Interviewer: The target is a bacteriocin immunity protein from Companilactobacillus.

Target sequence: MRKKNRLELLNLIDDVMSDTEGTSLIPVLEAFRTKIIAGYDNGALLDKMYYNIQHISLKDRNVNSDRIYDLLQFIDKSNVWHDLGKHLVKSR

Starting nanobody, numbered sequentially along its chain: QVQLVESGGGLVRTGGSLRLSCAASGSISRLNIMKWYRQAPGLQREWIATIFSRGRVNYASSVEGRFTGSRENEETVYLYLNNLEPEDTAVYYCEVVDFLRRQSYWGQGTQVTVSS

The predicted pose of the binder on its target:
Amino acid sequence: MRKKNRLELLNLIDDVMSDTEGTSLIPVLEAFRTKIIAGYDNGALLDKMYYNIQHISLKDRNVNSDRIYDLLQFIDKSNVWHDLGKHLVKSR
Amino acid sequence: QVQLVESGGGLVRTGGSLRLSCAASGSISRLNIMKWYRQAPGLQREWIATIFSRGRVNYASSVEGRFTGSRENEETVYLYLNNLEPEDTAVYYCEVVDFLRRQSYWGQGTQVTVSS
């Protein structure tokens, strides 16, 4: 991941954490944040973060920040470039 | 399979108003956002608004103050077009981004024509 995109990702994570204090999302985001700072920012990590946020948000309605969708959109945009969020063109 | 249908387009005079609707059918997740775009002939598709799950709306500067987005429920959003100008003539498209399925879906569009 490019340095600019890593900084934006960390900012988006911090914005979500600010909106969701006291929820079960916080320890999960802190763990991913630590890995990203340490240089683990590949598509597999981003995909795992996406599904953890998705699962927690569906389960816990107290996790109710629209900033979550800014973060999830950013992950999907990155995955389009790294293949997981890119839908293969339908085979003919 | 999610199907997305825009409606509410039509012919209107300069200064007029329209309400566009975007309705998703099928099994759409409540973890979604809906976006409005428009495309005039010969131009690139332009993002105009994003309507978030909880009802927050972000607007492109070109339409802010004149257009208003709202969310009725998990499946349906509106776009209110006010003070329309001929430059607003376009096909208006809705996109839904489903964060459970990690897919987006597009409608076929609804034509808006603003006459002088």

Designer: All structures and outcomes here are computed predictions, untested by experiment.

Interviewer: Assume Arg30→Ser + Ser53→Asn + Arg101→Lys are introduced. Is binding predicted to drop?

Designer: No, it's predicted to rise, and this variant becomes the reference. In CDR1, Arg30 hydrogen-bonds to the backbone of target Ser57 but sits against target Arg61, another positive charge. Serine gives up that bond and probably relieves repulsion. In CDR2, Ser53 only grazes target Asp66, whereas the longer asparagine packs against target Tyr69 and hydrogen-bonds to it. CDR3 position 101 makes no lasting contact either way. The replacements come together, so none gets sole credit.

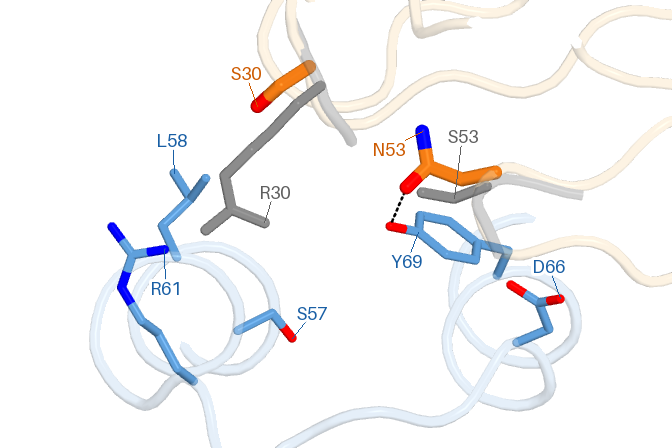
Arg30→Ser and Ser53→Asn near target Ser57, Arg61, Asp66 and Tyr69, with old side chains gray, new ones orange and target residues blue. Here and below, any dashes link polar atoms that lie close in one sampled model; only those that persist from model to model count as bonds in the text.

Interviewer: What is the expected binding outcome of Leu31→Tyr + Phe52→Arg + Gly55→Pro?

Designer: Probably much weaker binding, with no reliable pose. In the reference, Leu31 rests on target Gln54, Leu58 and Tyr69, and Phe52 on target Asp66, Tyr69 and Asp70. Arginine might suit those acids, but it removes an aromatic face. Proline also lacks the backbone NH that Gly55 probably donates to target Asp66.

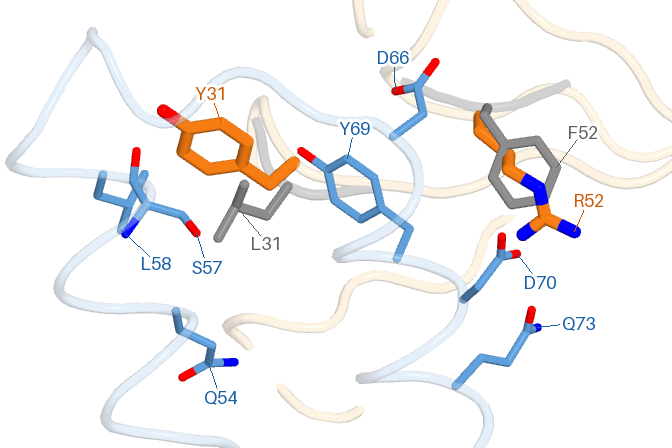
Phe52→Arg and Leu31→Tyr, laid onto the reference pose, near target Leu58, Asp66, Tyr69 and Asp70.

Interviewer: After Leu31→Met + Asn53→Asp + Arg102→Leu, is the binder predicted to attach better?

Designer: No, far less well, and its placement is uncertain. CDR3's Arg102 forms salt bridges with target Asp47 and Asp76, which leucine cannot do. Asp53 would bring negative charge near target Asp66, and Met31 changes a packing residue. The charge changes seem the likelier causes.

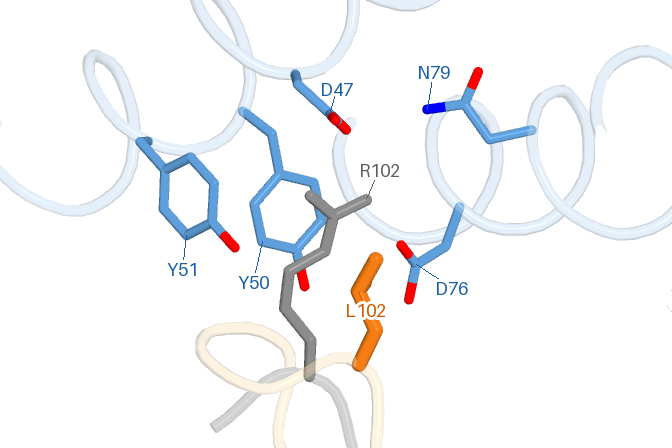
Arg102→Leu, laid onto the reference pose, near target Asp47, Tyr50, Tyr51 and Asp76.

Interviewer: Any predicted binding penalty from Leu31→Phe + Ile33→Pro + Lys35→Arg?

Designer: Yes, a large one, with no dependable complex. The binder's Leu31 and Ile33 both lean on target Tyr69. A bulkier ring at one and a backbone-constraining proline at the other could distort that fit. Lys35 only brushes the target, and arginine keeps its charge.

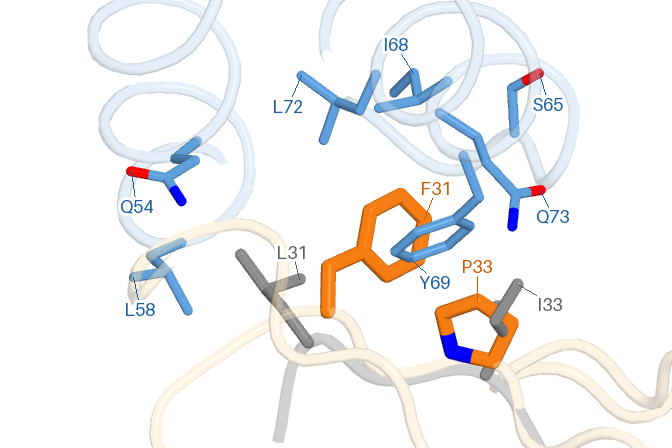
Leu31→Phe and Ile33→Pro, laid onto the reference pose, near target Gln54, Leu58 and Tyr69.

Interviewer: Can I order Leu31→Phe + Phe52→Leu + Arg102→Ile without worrying about losing binding?

Designer: No, predicted binding drops sharply and no pose is convincing. Isoleucine cannot pair with the two target aspartates that hold Arg102. The other replacements move an aromatic ring from binder position 52 to 31, which may disturb the packing around target Tyr69.

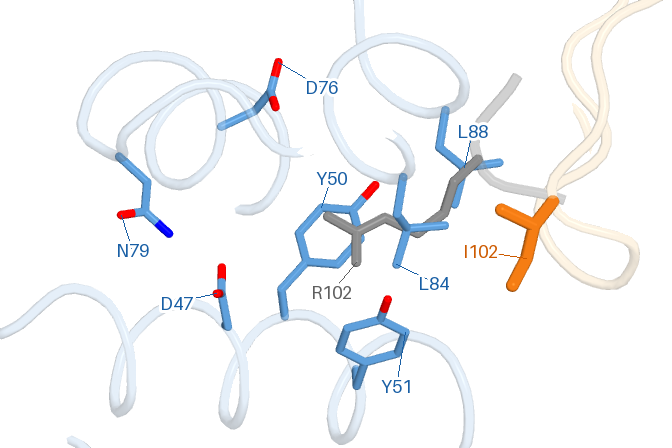
Arg102→Ile with target Asp47, Tyr50, Tyr51 and Asp76.

Interviewer: Is Arg54→Tyr + Val97→Ser + Leu100→Ile a predicted improvement over the reference?

Designer: Yes, a large one, and it becomes the reference. The binder's Tyr54 keeps the arginine's packing on target Asn64 and Asp66 and its backbone bond to Asp66, though it loses a hydrogen bond to Asn64. A flat ring may suit this target loop better than a flexible chain.

In CDR3, Ile100 packs on target Gln54 and Leu58 as leucine does, and adds a backbone hydrogen bond to Gln54. Ser97 drops valine's faint contact with target Gln73. Elsewhere, binder Asn53 gains a backbone bond to target Asp66, while binder Phe99 loses touch with target Tyr50. These mixed changes don't fully explain the size of the gain.

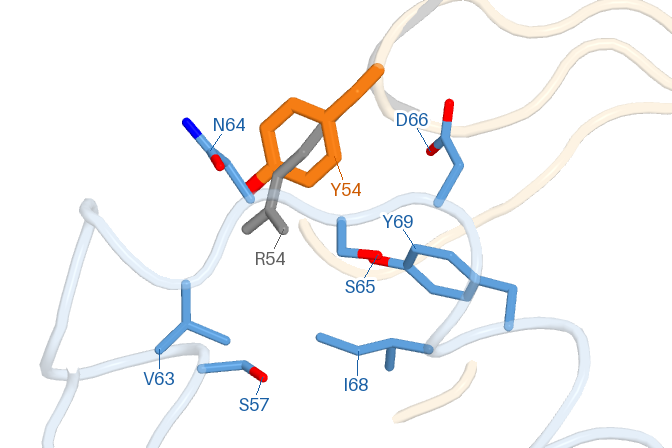
Arg54→Tyr beside target Asn64, Ser65, Asp66 and Tyr69.

Interviewer: Suppose we make Tyr54→Gly + Ile100→Leu + Gln103→Glu. Is binding predicted to fall?

Designer: Yes, steeply, leaving no trustworthy pose. Glycine removes the ring lying on target Asn64 and Asp66 and may loosen CDR2. That is my main suspect, since Leu100 works in earlier references and binder Gln103 has no steady contact, though the added negative charge could matter too.

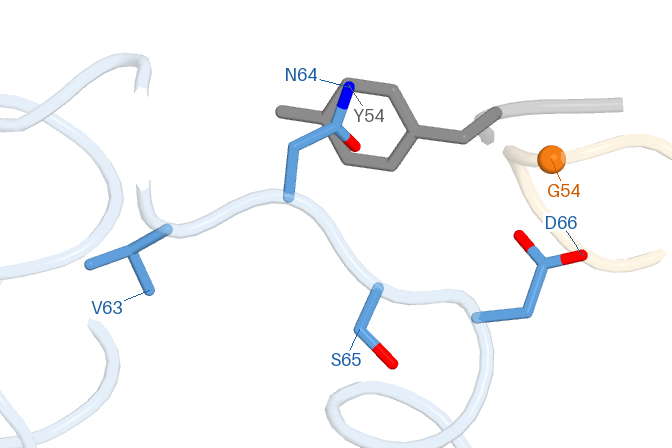
Tyr54→Gly beside target Val63, Asn64, Ser65 and Asp66.

Interviewer: What should we expect from Asn53→Asp + Tyr54→Phe + Arg56→Tyr?

Designer: Probably greatly diminished binding, as the complex is no longer well defined. The binder's Arg56 forms a salt bridge with target Asp70. Removing it while adding Asp53 makes CDR2 more negative just where it faces target Asp66 and Asp70. Phe54 loses only a hydroxyl, with unknown effect.

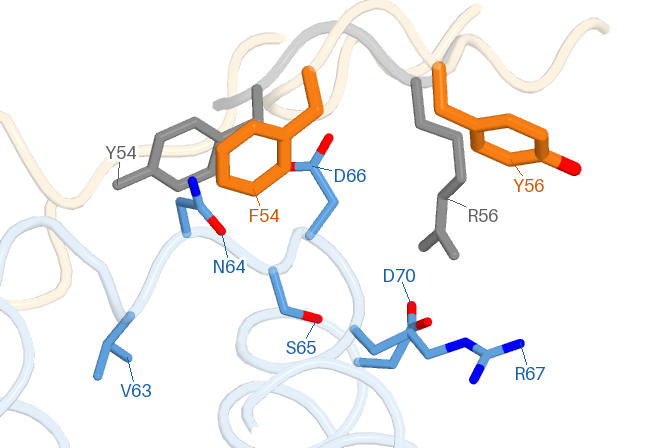
Tyr54→Phe and Arg56→Tyr, laid onto the reference pose, near target Asn64, Asp66 and Asp70.

Interviewer: Could you say whether the modelled binder attaches better after Leu31→Ile + Ile33→Thr + Arg102→His?

Designer: It attaches much less well and finds no settled position. Histidine is shorter than arginine and mostly neutral, so it is unlikely to bridge target Asp47 and Asp76. Ile31 and Thr33 also reshape the nonpolar surface against target Tyr69.

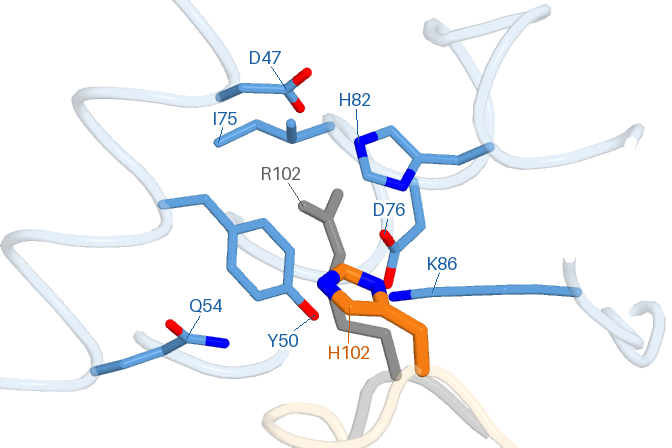
Arg102→His, laid onto the reference pose, near target Asp47, Tyr50 and Asp76.

Interviewer: Is there a computed penalty for Phe52→Val + Gly55→Gln + Phe99→Trp?

Designer: Yes, a heavy one, without a credible pose. The binder's Phe99 nestles against target Tyr69, Leu72 and Gln73, where tryptophan may be too big. Valine has less reach toward target Asp66 and Tyr69 than Phe52, and glutamine may not tolerate the backbone shape Gly55 adopts.

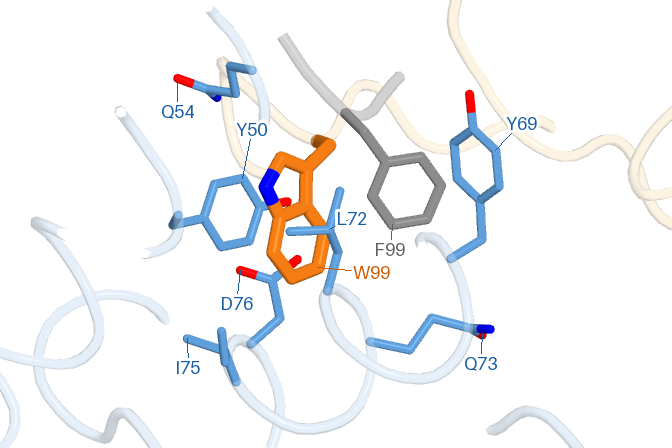
Phe99→Trp, laid onto the reference pose, near target Gln54, Tyr69, Leu72 and Gln73.

Interviewer: Could I order Lys35→Thr + Tyr54→Ser + Lys101→Asp and expect to keep binding?

Designer: No, binding likely falls a long way, and the docking is unresolved. Serine cannot cover target Asn64 and Asp66 as tyrosine does. The two binder lysines make little or no contact, but losing both and adding an aspartate may hurt against a site with several acidic residues.

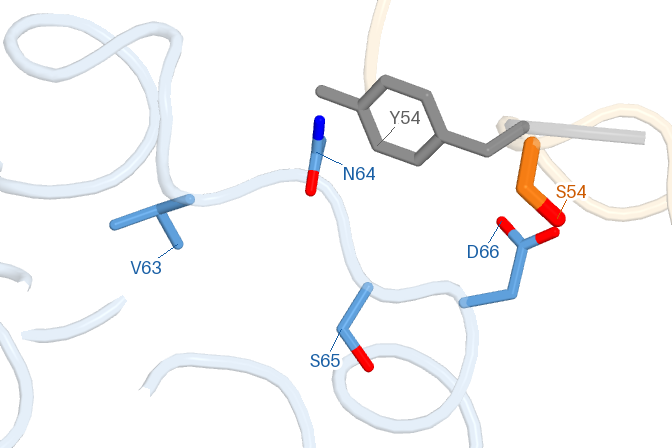
Tyr54→Ser, laid onto the reference pose, beside target Asn64, Ser65 and Asp66.

Interviewer: Does Tyr54→Arg + Phe99→Gly + Lys101→Leu improve on the reference?

Designer: No, it's a big predicted step backward, with no firm pose. Arg54 appears in earlier references, and position 101 sits clear of the target. That points toward Gly99, which strips away the ring packed against target Tyr69, Leu72 and Gln73.

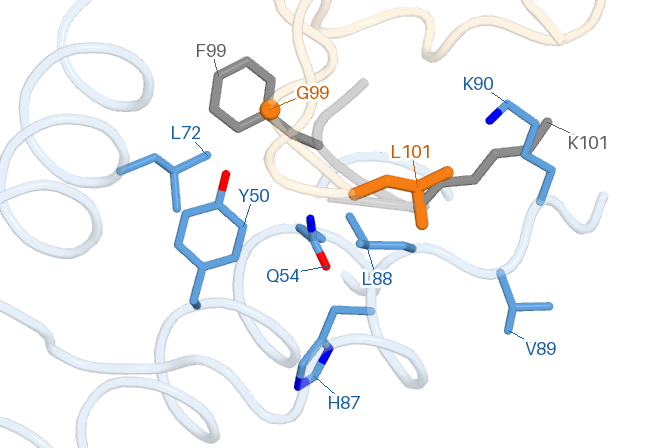
Phe99→Gly and Lys101→Leu, with target residues including Tyr50, Gln54 and Leu72.

Interviewer: Assume Leu31→Tyr + Phe52→Leu go in. Is binding predicted to drop?

Designer: Yes, greatly, and the pose shifts. Tyr31 keeps leucine's contacts with target Ser57, Leu58 and Tyr69 and adds Gln54 and Leu72. Leu52 still meets target Asp66 and Tyr69. But binder residues 53 and 54 lose their backbone bonds to Asp66, and new hydrogen bonds elsewhere apparently don't compensate. Extra contact in one loop may be pulling another out of place.

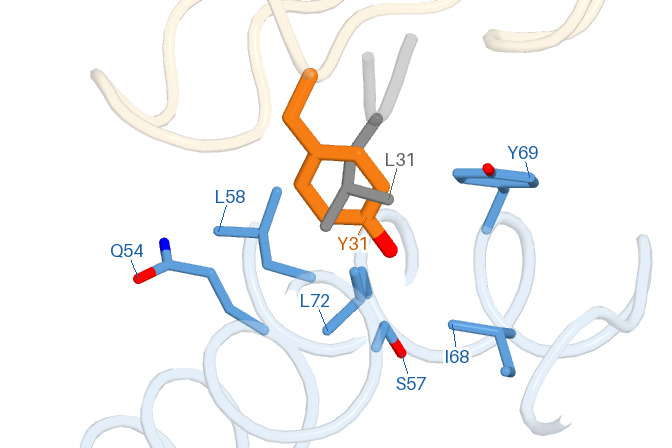
Leu31→Tyr among target Gln54, Ser57, Leu58, Tyr69 and Leu72.

Interviewer: What is the expected outcome of Ser30→Gly + Glu95→Trp + Arg102→Trp?

Designer: Probably far poorer binding, with no clear placement. Trp102 might pack on target Tyr50, but it cannot replace arginine's salt bridges to target Asp47 and Asp76. Binder Ser30 only skims the target and Glu95 makes no steady contact, so their effects would probably be indirect.

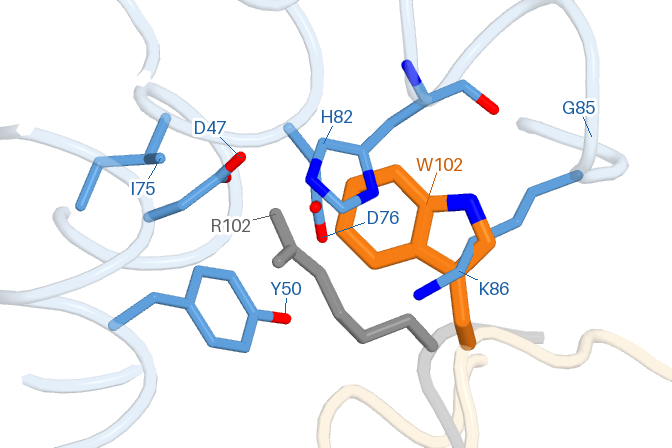
Arg102→Trp, laid onto the reference pose, near target Asp47, Tyr50 and Asp76.

Interviewer: After Asn53→Asp + Tyr54→Gly + Lys101→Ser, does the binder attach better in the model?

Designer: No, far less well, and in a different pose. Binder positions 53 and 54 both lose their backbone bonds to target Asp66. Asp53 now just grazes target Lys4 and Leu7, while Gly54 and Ser101 make no lasting contact. Added negative charge and a missing ring plausibly unseat CDR2.

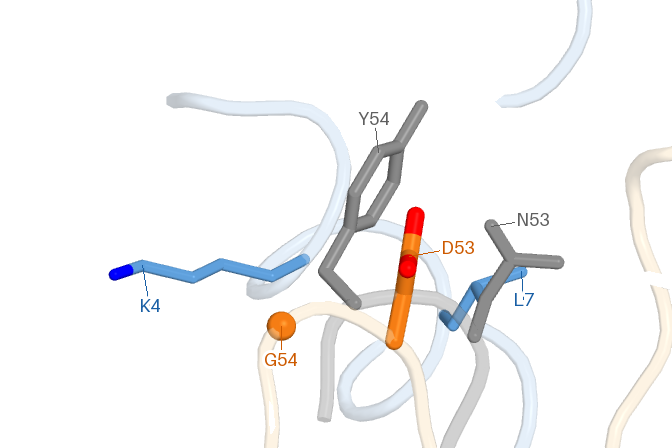
Tyr54→Gly and Asn53→Asp, with the old binder laid onto the new pose, near target Lys4 and Leu7.

Interviewer: Any predicted penalty from Phe52→Tyr + Lys101→Val?

Designer: None; it's a bonus, and this is now the reference. Tyr52 keeps the ring against target Asp66 and Tyr69, and also reaches target Asp70, packing on it and hydrogen-bonding to it. Val101, like lysine, makes no steady contact. The added hydroxyl is the likelier explanation, although it isn't tested alone.

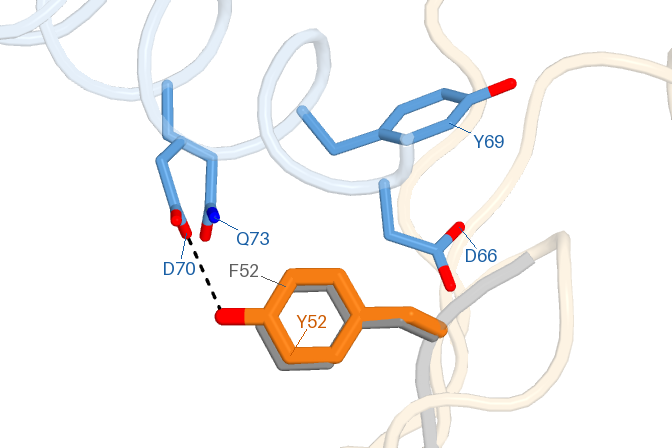
Phe52→Tyr with target Asp66, Tyr69, Asp70 and Gln73.

Interviewer: Can I order Tyr52→Phe + Asn53→Ser + Ile100→Leu without risking binding?

Designer: No, predicted binding falls sharply and the pose becomes unreliable. Phe52 cannot make the hydroxyl's bond to target Asp70, and Ser53 offers less to target Tyr69. Yet all three residues occur in the starting design, which does dock, so the contacts don't explain so large a loss.

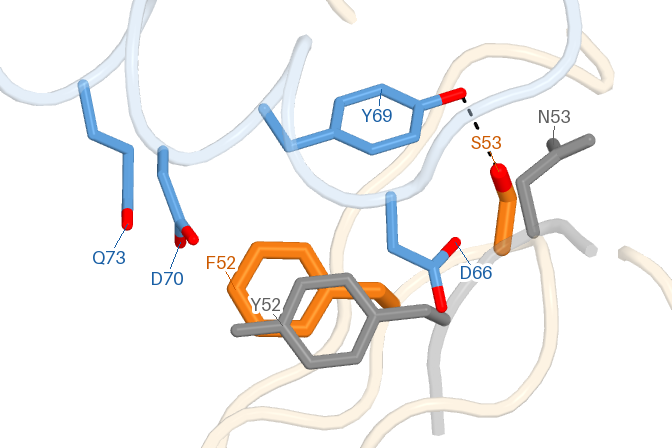
Tyr52→Phe and Asn53→Ser near target Asp66, Tyr69 and Asp70.

Interviewer: Is Leu31→Phe + Tyr54→Phe + Arg102→Val expected to beat the reference?

Designer: No, it's a major step backward, with no believable complex. Valine forfeits the salt bridges to target Asp47 and Asp76, and Phe31 may crowd target Leu58 and Tyr69. Phe54 retains a ring for target Asn64 and Asp66, but again its own effect can't be separated.

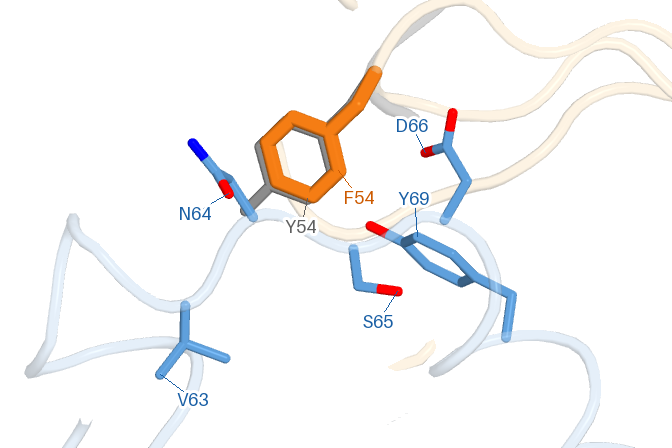
Tyr54→Phe near target Asn64, Ser65, Asp66 and Tyr69.

Interviewer: Assume Ile33→Pro + Ile100→Leu are introduced. Is binding predicted to weaken?

Designer: Yes, severely, with no secure pose. The binder's Ile33 packs on target Tyr69 and Gln73, and proline would shorten that reach and constrain CDR1. Leu100 docks in earlier references, making proline the stronger suspect. Still, every return to Leu100 accompanies a loss, so it may contribute.

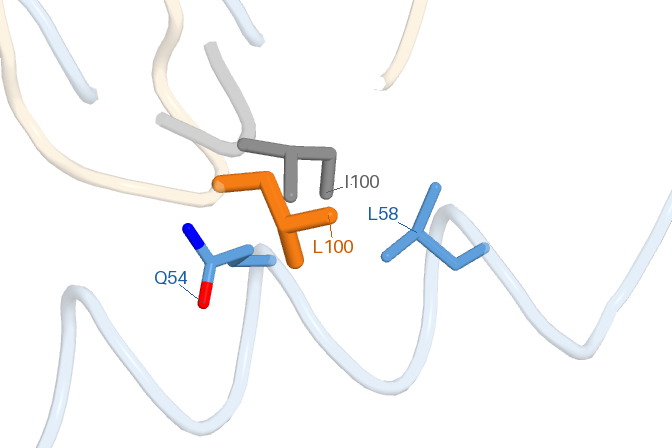
Ile100→Leu beside target Gln54 and Leu58.

Interviewer: Which design comes out best overall?

Designer: The reference carrying Arg30→Ser + Phe52→Tyr + Ser53→Asn + Arg54→Tyr + Val97→Ser + Leu100→Ile + Arg101→Val. It is predicted to bind far better than the start, with a confidently modelled interface.

Its sequence: QVQLVESGGGLVRTGGSLRLSCAASGSISSLNIMKWYRQAPGLQREWIATIYNYGRVNYASSVEGRFTGSRENEETVYLYLNNLEPEDTAVYYCEVSDFIVRQSYWGQGTQVTVSS

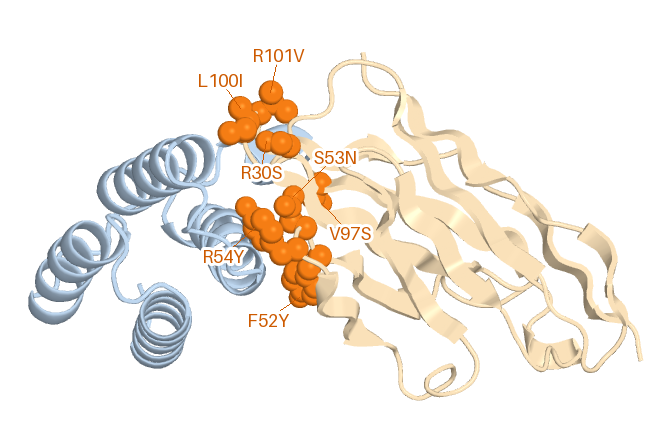
The final complex, with the target pale blue, the binder pale orange and side chains that differ from the start as orange spheres.

Interviewer: What does this target want from a binder?

Designer: The predictions favor close packing around the target's helical Tyr69, with polar anchors on either side. The binder's Leu31, Ile33 and Phe99 supply nonpolar surface around that ring, and Ile100 covers target Gln54 and Leu58. The backbone at binder positions 99 and 100 hydrogen-bonds to Gln54.

On one side, the CDR2 backbone from Asn53 through Tyr54 and Gly55 to Arg56 hydrogen-bonds to target Asp66. The favored side chains include a ring at 54, tyrosine at 52 to bond with target Asp70, and arginine at 56 to pair with that same acid. On the other side, binder Arg102 bridges target Asp47 and Asp76, and every variant replacing it fares far worse.

Since the replacements come in groups, the cautions are inferences. The predictions argue against aspartate at binder position 53, tiny residues at 54 or 99, proline at 33 or 55, aromatic bulk at 31, and perhaps positive charge at 30, beside target Arg61. They favor keeping the arginine anchors and the CDR2 backbone bonds while refining the packing around them.